The target was bacterial phosphopantetheine adenylyltransferase, an enzyme of coenzyme A biosynthesis. The site was an exposed β-strand edge with helices on either side, and the binder was a 72-residue minibinder. All structures here were modeled, so every effect on binding should be read as a prediction rather than a measurement.

The target sequence was: MAVAVYPGSFDPVTNGHIDILERMSGVFDKIIVAVVHNVTKQALFTLDERVELIKESTKHLDNVEVEGFNGLLADFLKEKNVVVIIRGLRSITDFEYESHMSMMNKLLLPEVNTIFVMSDPQYIFVSSSGVKEAALLGGDVKRLVPAAVEKSLLEKYRAGKS

The binder began as: DDDREVKIFQEEYKNKDDPDFDYIVVGAKFKSKGRPLEVSILSNKKYVDENDGELEKIRKLLQKILDSFEKQ

Modelled complex:
Amino acid sequence: MAVAVYPGSFDPVTNGHIDILERMSGVFDKIIVAVVHNVTKQALFTLDERVELIKESTKHLDNVEVEGFNGLLADFLKEKNVVVIIRGLRSITDFEYESHMSMMNKLLLPEVNTIFVMSDPQYIFVSSSGVKEAALLGGDVKRLVPAAVEKSLLEKYRAGKS
Amino acid sequence: DDDREVKIFQEEYKNKDDPDFDYIVVGAKFKSKGRPLEVSILSNKKYVDENDGELEKIRKLLQKILDSFEKQ
């Protein structure tokens, strides 16, 4: 059974993340989307909210599971008996964080293989932070995020309007 | 010269400070509708060297990814 882990903050999940999952879902028997609990950045969405948004946005994929984890990715990989990580090449912030985690994983679990996948060109500029900023400023994010995410962003920022 | 040309590559990288962080990259470059695209698999060099068959497993994984992408 070929299993991979797709780690990230997903605050929130974007259409760029979904594109990666769709492209990789044909490769593995199962993909575990591993949502980082550690919030050294100020997250807009809680862990539970991020997990549920991903679950709602991936219902069309039969082999995607979503769960949060705390601590080192290497420990999560050992617990799940998984040695393959998927990462997208698109967000500078996500790339820097995931690259740091990847180096720690190699030290702690040398058998790990990391797959870097280039995003579809239409999503190269789509990041969670850019989406949040656009939504805060009243921009239309409909084409950048799943529908459930668009709705949730509007709800989060509605409190700032009369 | 056509969209389906795939170039397989393998490269090794030495970490400046610690050879336990040396890594190997096995990947593929190809064009789709004139755009260069890439997928790559990064692995620990020492682990690959110490475990016979590991590099072949990585190459098979790469081929599986390429086969899956061709169907999309």

In the starting model, binder S40 and L42, on the third strand, made backbone hydrogen bonds with target F116 and T114. The binder's second helix laid L61, I65 and F69 across a hydrophobic patch formed by target M24, V27, F28, I115 and V117. Each new design mutated the incumbent, the best binder so far, and was compared with it.

The first design, E38R with K64R, ranked about level with the start, which remained the incumbent. On the strand, R38 gained a backbone hydrogen bond with target M118. On the helix, R64 kept lysine's hydrogen bond to the backbone of target V27 but no longer rested against that residue.

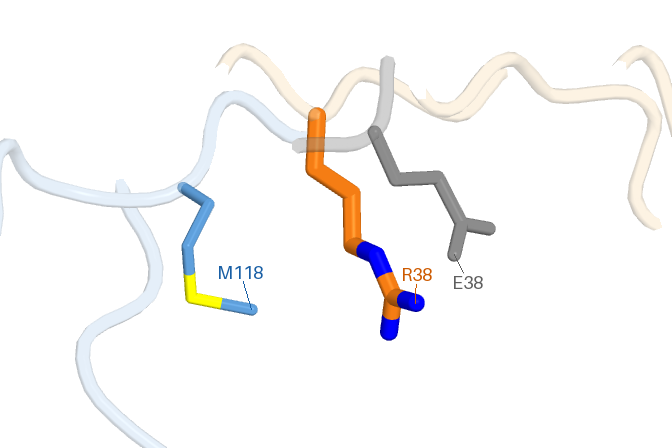
E38R is shown beside target M118, with the old side chain in gray, the new one in orange and the target in blue. Dashes in these pictures mark polar contacts in a single prediction; the text goes by what most predictions agree on, which may be fewer bonds.

L42V with E54D was predicted to bind more weakly and was dropped. Valine preserved the strand pairing but exchanged leucine's contact with target K106 for one with F95, while helix position 54 stayed peripheral. The binder's terminal Q72 also lost its hold on target R23, so the cost may have arisen away from the mutations.

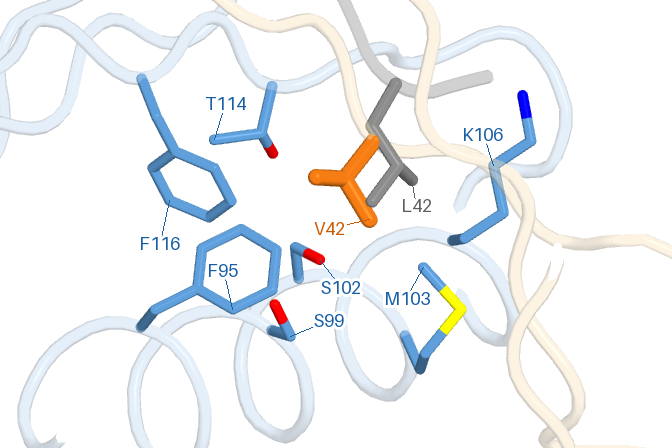
L42V is shown among target residues including F95, K106, T114 and F116.

S43Q with N44M left predicted affinity essentially unchanged. Further along the strand, the longer Q43 kept serine's hydrogen bond to target N113 and added others to K106 and the V112 backbone. Binder position 44 shifted from target P110 to M103 and K106. The extra bonds brought no net gain, and neither mutation was kept.

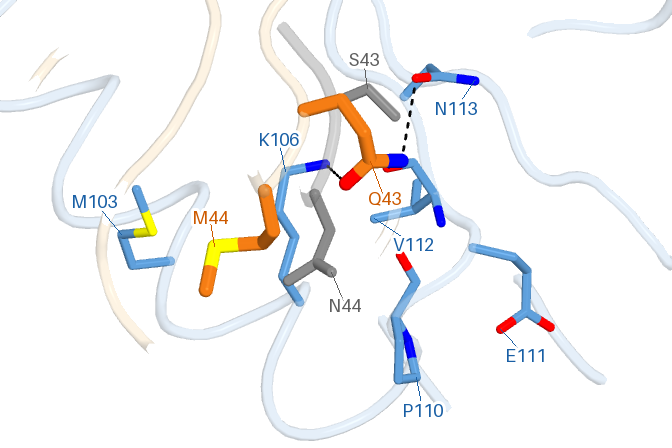
S43Q and N44M appear with target M103, K106 and P110 through N113.

V39Y with Q72L ranked lower. Where valine had only skimmed the target, Y39 reached from the strand to target M24 and V117 and hydrogen-bonded to R23. However, L72 lost glutamine's bond to the target R23 backbone, binder K64 lost its bond to target V27, and binder F69 left target M24. The tyrosine may have crowded the helix, though Q72L could also have been responsible.

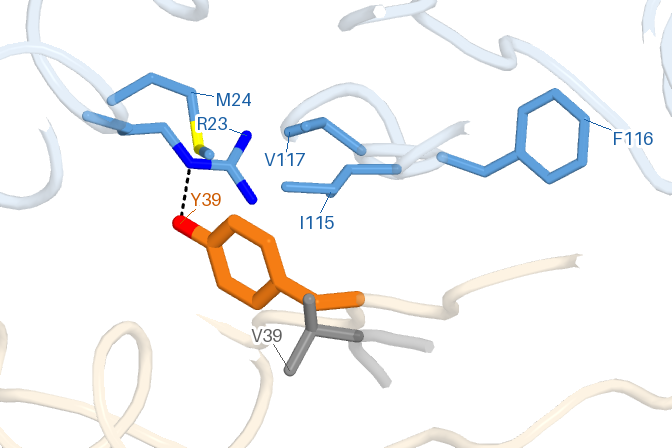
V39Y is drawn with target R23, M24 and I115 through V117.

N15Y with S68T was predicted to bind more tightly and became the incumbent. Loop residue N15 had made no lasting contact, whereas tyrosine lay against target H100. On the helix, threonine's extra methyl group plausibly helped it settle against target G26 and V27, which serine had only brushed. Binder V25 also met target F95, and binder Y23 met target M103, as it had in every earlier mutant. Neither mutation could be credited alone.

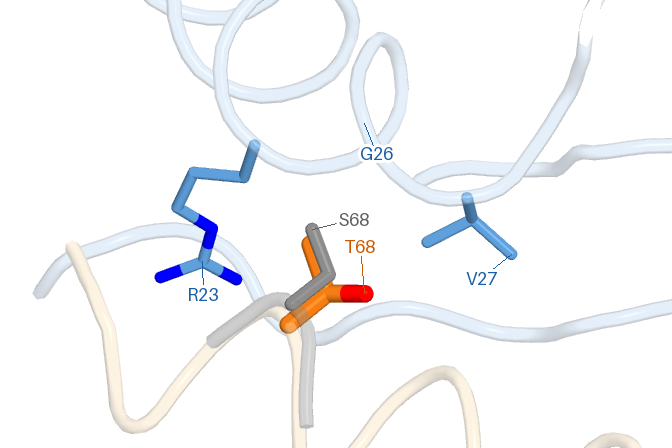
S68T is shown beside target R23, G26 and V27.

F21M with L42E was computed to be favorable, and both were carried forward into a new incumbent. In its loop, M21 touched target M103 and L107, as phenylalanine had. E42 retained the strand pairing and the contacts with target K106 and F116, while adding a salt bridge to K106 and a hydrogen bond to S102. A carboxylate suited those polar neighbors, but its contribution was not isolated, and the binder's tyrosines also adjusted: Y15 moved from target H100 to M103, and Y23 reached target K106.

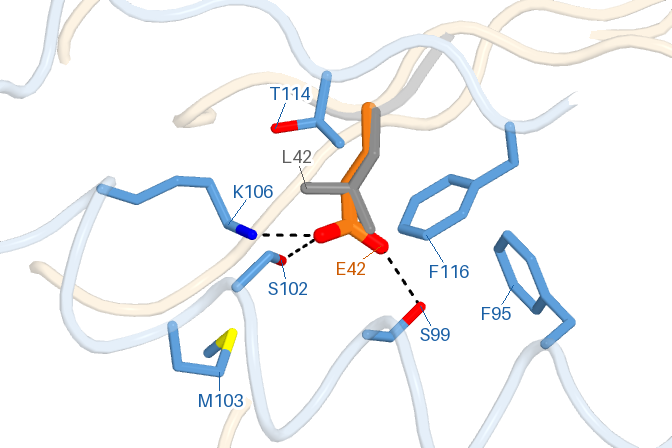
L42E appears among target residues including S102, K106, T114 and F116.

With I58M and L61V, predicted affinity was far lower. Both sat on the second helix, where I58 had leaned on target N113 and L61 on target F28 and I115. Their replacements hardly reached the surface, and the bond from binder K64 to target V27 disappeared. Valine was probably too short for this patch, and flexible methionine may have been a poor substitute for branched isoleucine.

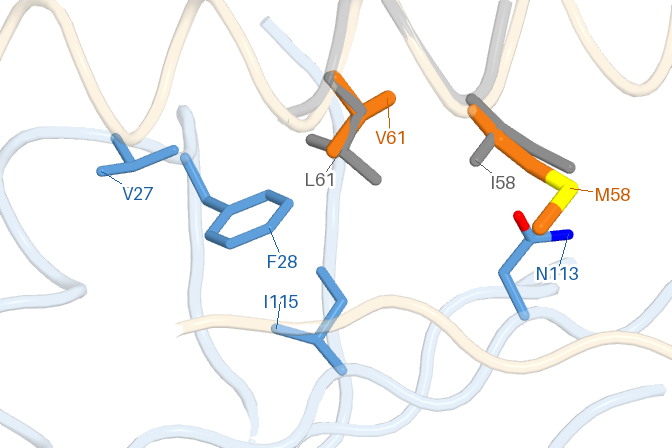
L61V and I58M are shown with target V27, F28, N113 and I115.

E42D with E54K ranked about the same, leaving the incumbent in place. Although shorter, aspartate reproduced glutamate's interactions, including those with target S102 and K106, so either acid seemed to fit. Binder position 54, previously marginal, gained a hydrogen bond to the backbone of target E111 without evident benefit.

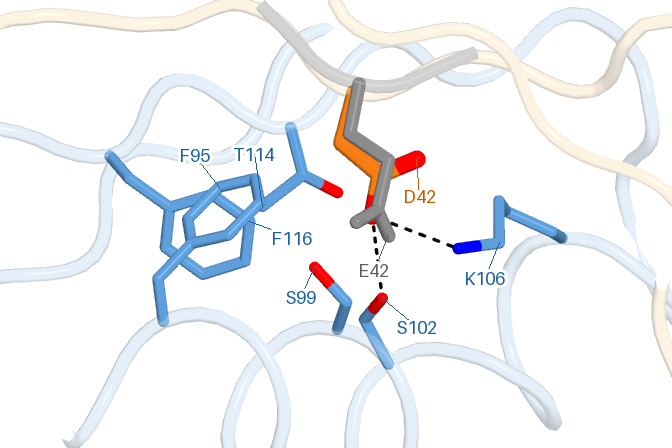
E42D is drawn with target residues including S102, K106, T114 and F116.

D18N with P36S was computed to be roughly neutral. Binder loop position 18 had no stable target contact before or after, and strand position 36 gave up only a glancing touch on target M118. Little at the interface had changed.

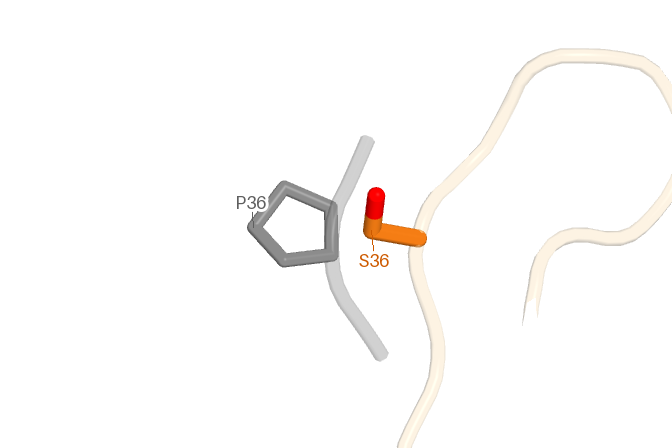
P36S is shown with no target residue close enough to be drawn.

Y23N with F69W was predicted to bind about as well as the incumbent. On the binder's second strand, asparagine replaced tyrosine's packing against target M103 and K106 with a hydrogen bond to K106. W69 covered target R23, M24 and V117, as phenylalanine had, and added a bond to the R23 backbone. The larger ring appeared to be tolerated, although opposing effects could have canceled.

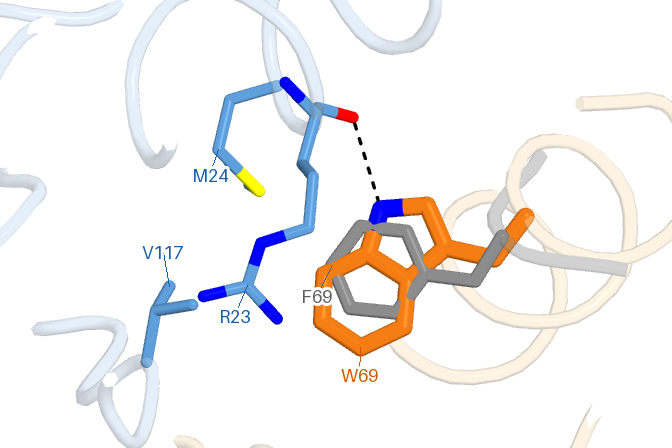
F69W appears beside target R23, M24 and V117.

S43N with K64I was computed to be unfavorable. N43 still hydrogen-bonded to target N113 and also reached the P110 backbone. Isoleucine, which has no side-chain donor, lost lysine's bond to the target V27 backbone and most of the accompanying contact. Since glutamine at binder position 43 and arginine at 64 had been tolerated, this loss was the likelier cause.

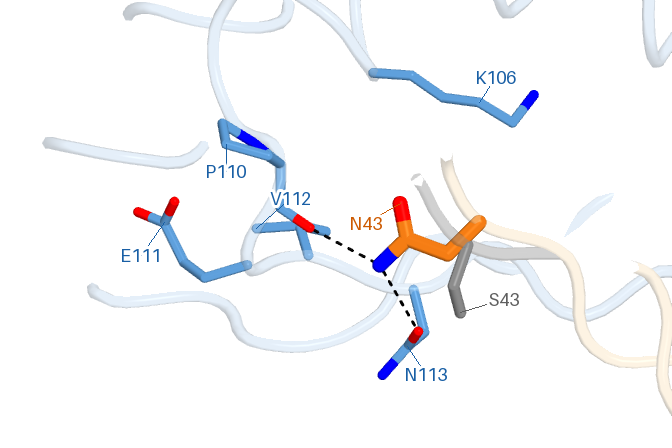
S43N is shown with target K106 and P110 through N113.

S40V with I41S ranked far lower. In the middle of the pairing strand, V40 kept the backbone bond to target F116 and gained contact with F95 and F116. Binder S41, however, lost isoleucine's close fit against target N113. Removing nonpolar bulk there may have loosened the interface or the binder's own fold.

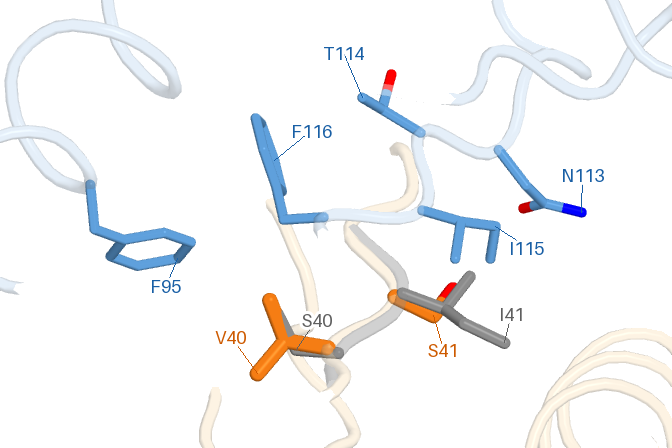
S40V and I41S are drawn with target F95 and N113 through F116.

Y23V with I41H was predicted to bind much worse. Binder Y23 had lain against target M103 and K106, and binder I41 against target N113, but the mutant could not be placed reliably, so there were no new contacts to explain the result. It was at least consistent with a preference for isoleucine at position 41.

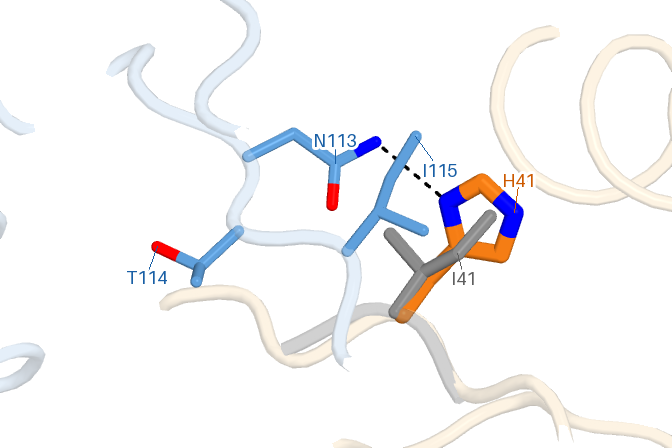
I41H appears with target N113, T114 and I115.

L37E with E42A made no appreciable difference to predicted affinity. A42 kept the backbone pairing and the contact with target F116 but lost the interactions with S102 and K106. Meanwhile binder position 37, only loosely engaged in the incumbent, formed a salt bridge with target R23. Either one bridge compensated for the other, or the acid at 42 mattered less than its contacts suggested.

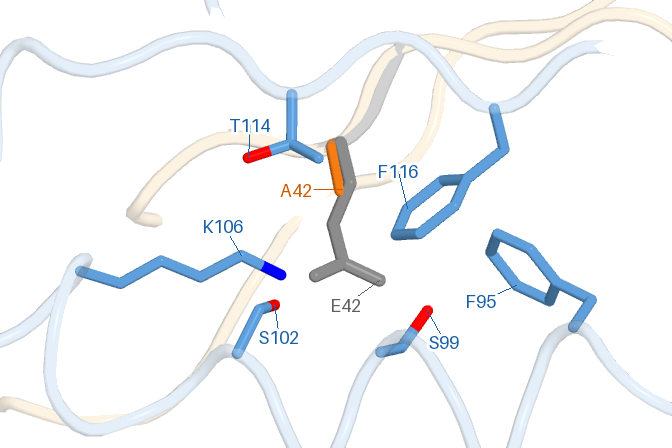
E42A is shown among target residues including S102, K106, T114 and F116.

E38D with Y47W ranked alongside the incumbent and was not adopted. D38 gained a backbone bond with target M118, as arginine had earlier. On the binder's first helix, tryptophan covered target P110 and E111 just as tyrosine had, suggesting that either aromatic ring served.

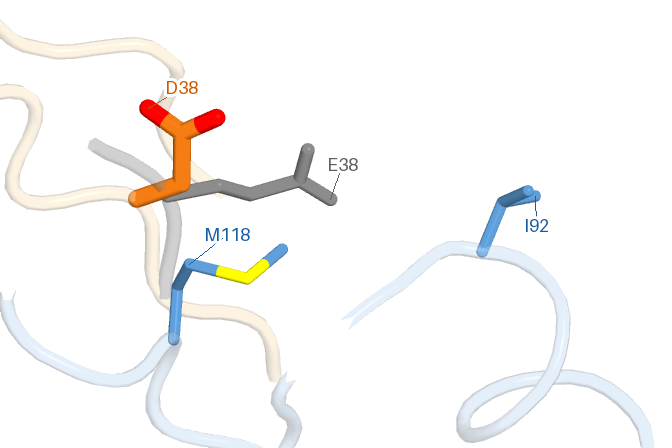
E38D is drawn beside target I92 and M118.

For P36W with E38Q, predicted binding was about the same. Despite its size, W36 found no steady partner where proline had grazed target M118. Binder Q38 touched target I92 and made the backbone bond with M118, an extension of the strand pairing that again brought no clear gain.

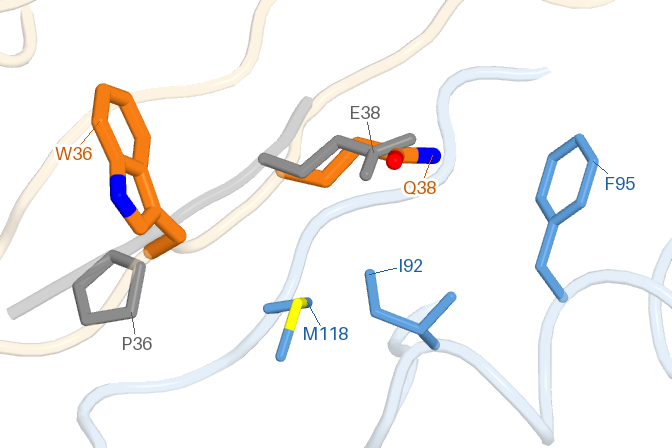
E38Q and P36W appear with target I92, F95 and M118.

N44Y with Q72E was computed to be strongly unfavorable. The bulky tyrosine lost most of asparagine's contact with target K106 and P110. E72 let go of target R23, and binder F69 lost contact with target V117. An acid near arginine might look attractive, but glutamine's bond had been to the backbone, and a charged glutamate cannot donate a hydrogen bond as an amide can. Either mutation could have contributed.

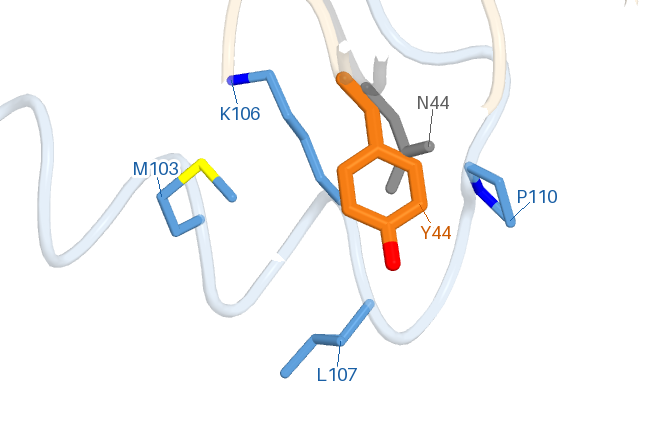
N44Y is shown with target M103, K106, L107 and P110.

I58F with Q72M was predicted to bind far more weakly. F58 still met target N113, but binder I41 and L61 lost their respective contacts with target N113 and F28, as though the ring had wedged the surfaces apart. M72 stayed against target R23 but lacked the backbone hydrogen bond.

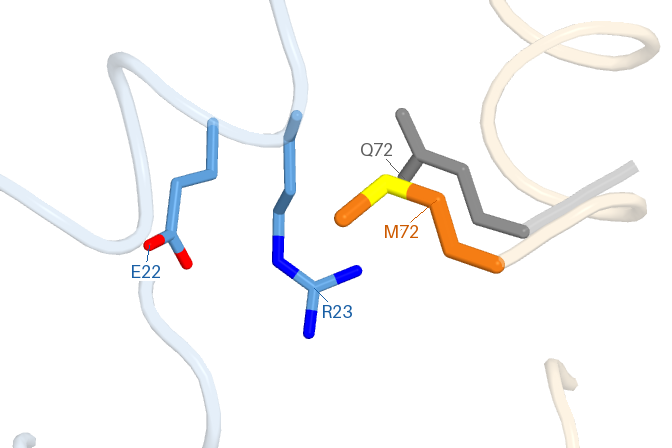
Q72M is drawn beside target E22 and R23.

The best design overall therefore carried N15Y, F21M, L42E and S68T. It ranked higher than the start, and its interface was modeled with confidence.

Its sequence was: DDDREVKIFQEEYKYKDDPDMDYIVVGAKFKSKGRPLEVSIESNKKYVDENDGELEKIRKLLQKILDTFEKQ

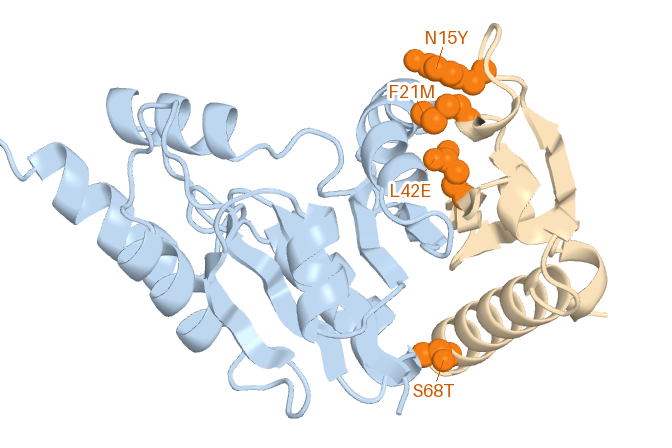
The whole final complex is shown with the target in pale blue, the binder in pale orange and the side chains that differ from the start as orange spheres.

Because mutations came in pairs, the preferences of individual positions remained inferences. The predictions favored a binder strand paired through positions 40 and 42 with target F116 and T114, with isoleucines at binder positions 41 and 58 and a hydrogen-bonding side chain at 43 meeting target N113. An acid at binder position 42 suited target S102 and K106 without proving essential. Binder Y15 and M21 covered target M103, while a compact N44 and an aromatic residue at 47 met target P110.

Along the binder's second helix, the predictions favored L61, I65, T68 and an aromatic residue at 69 over the patch around target M24, V27 and F28. They also favored hydrogen-bond donors at binder positions 64 and 72 for the backbone of target V27 and R23, since every design that lost either bond ranked lower. Extra contacts from binder positions 38 and 54 offered little. The changes to avoid, on these predictions, were polar replacements at 41, a shorter side chain at 61, bulky rings at 39, 44 or 58, and removal of the donors at 64 and 72.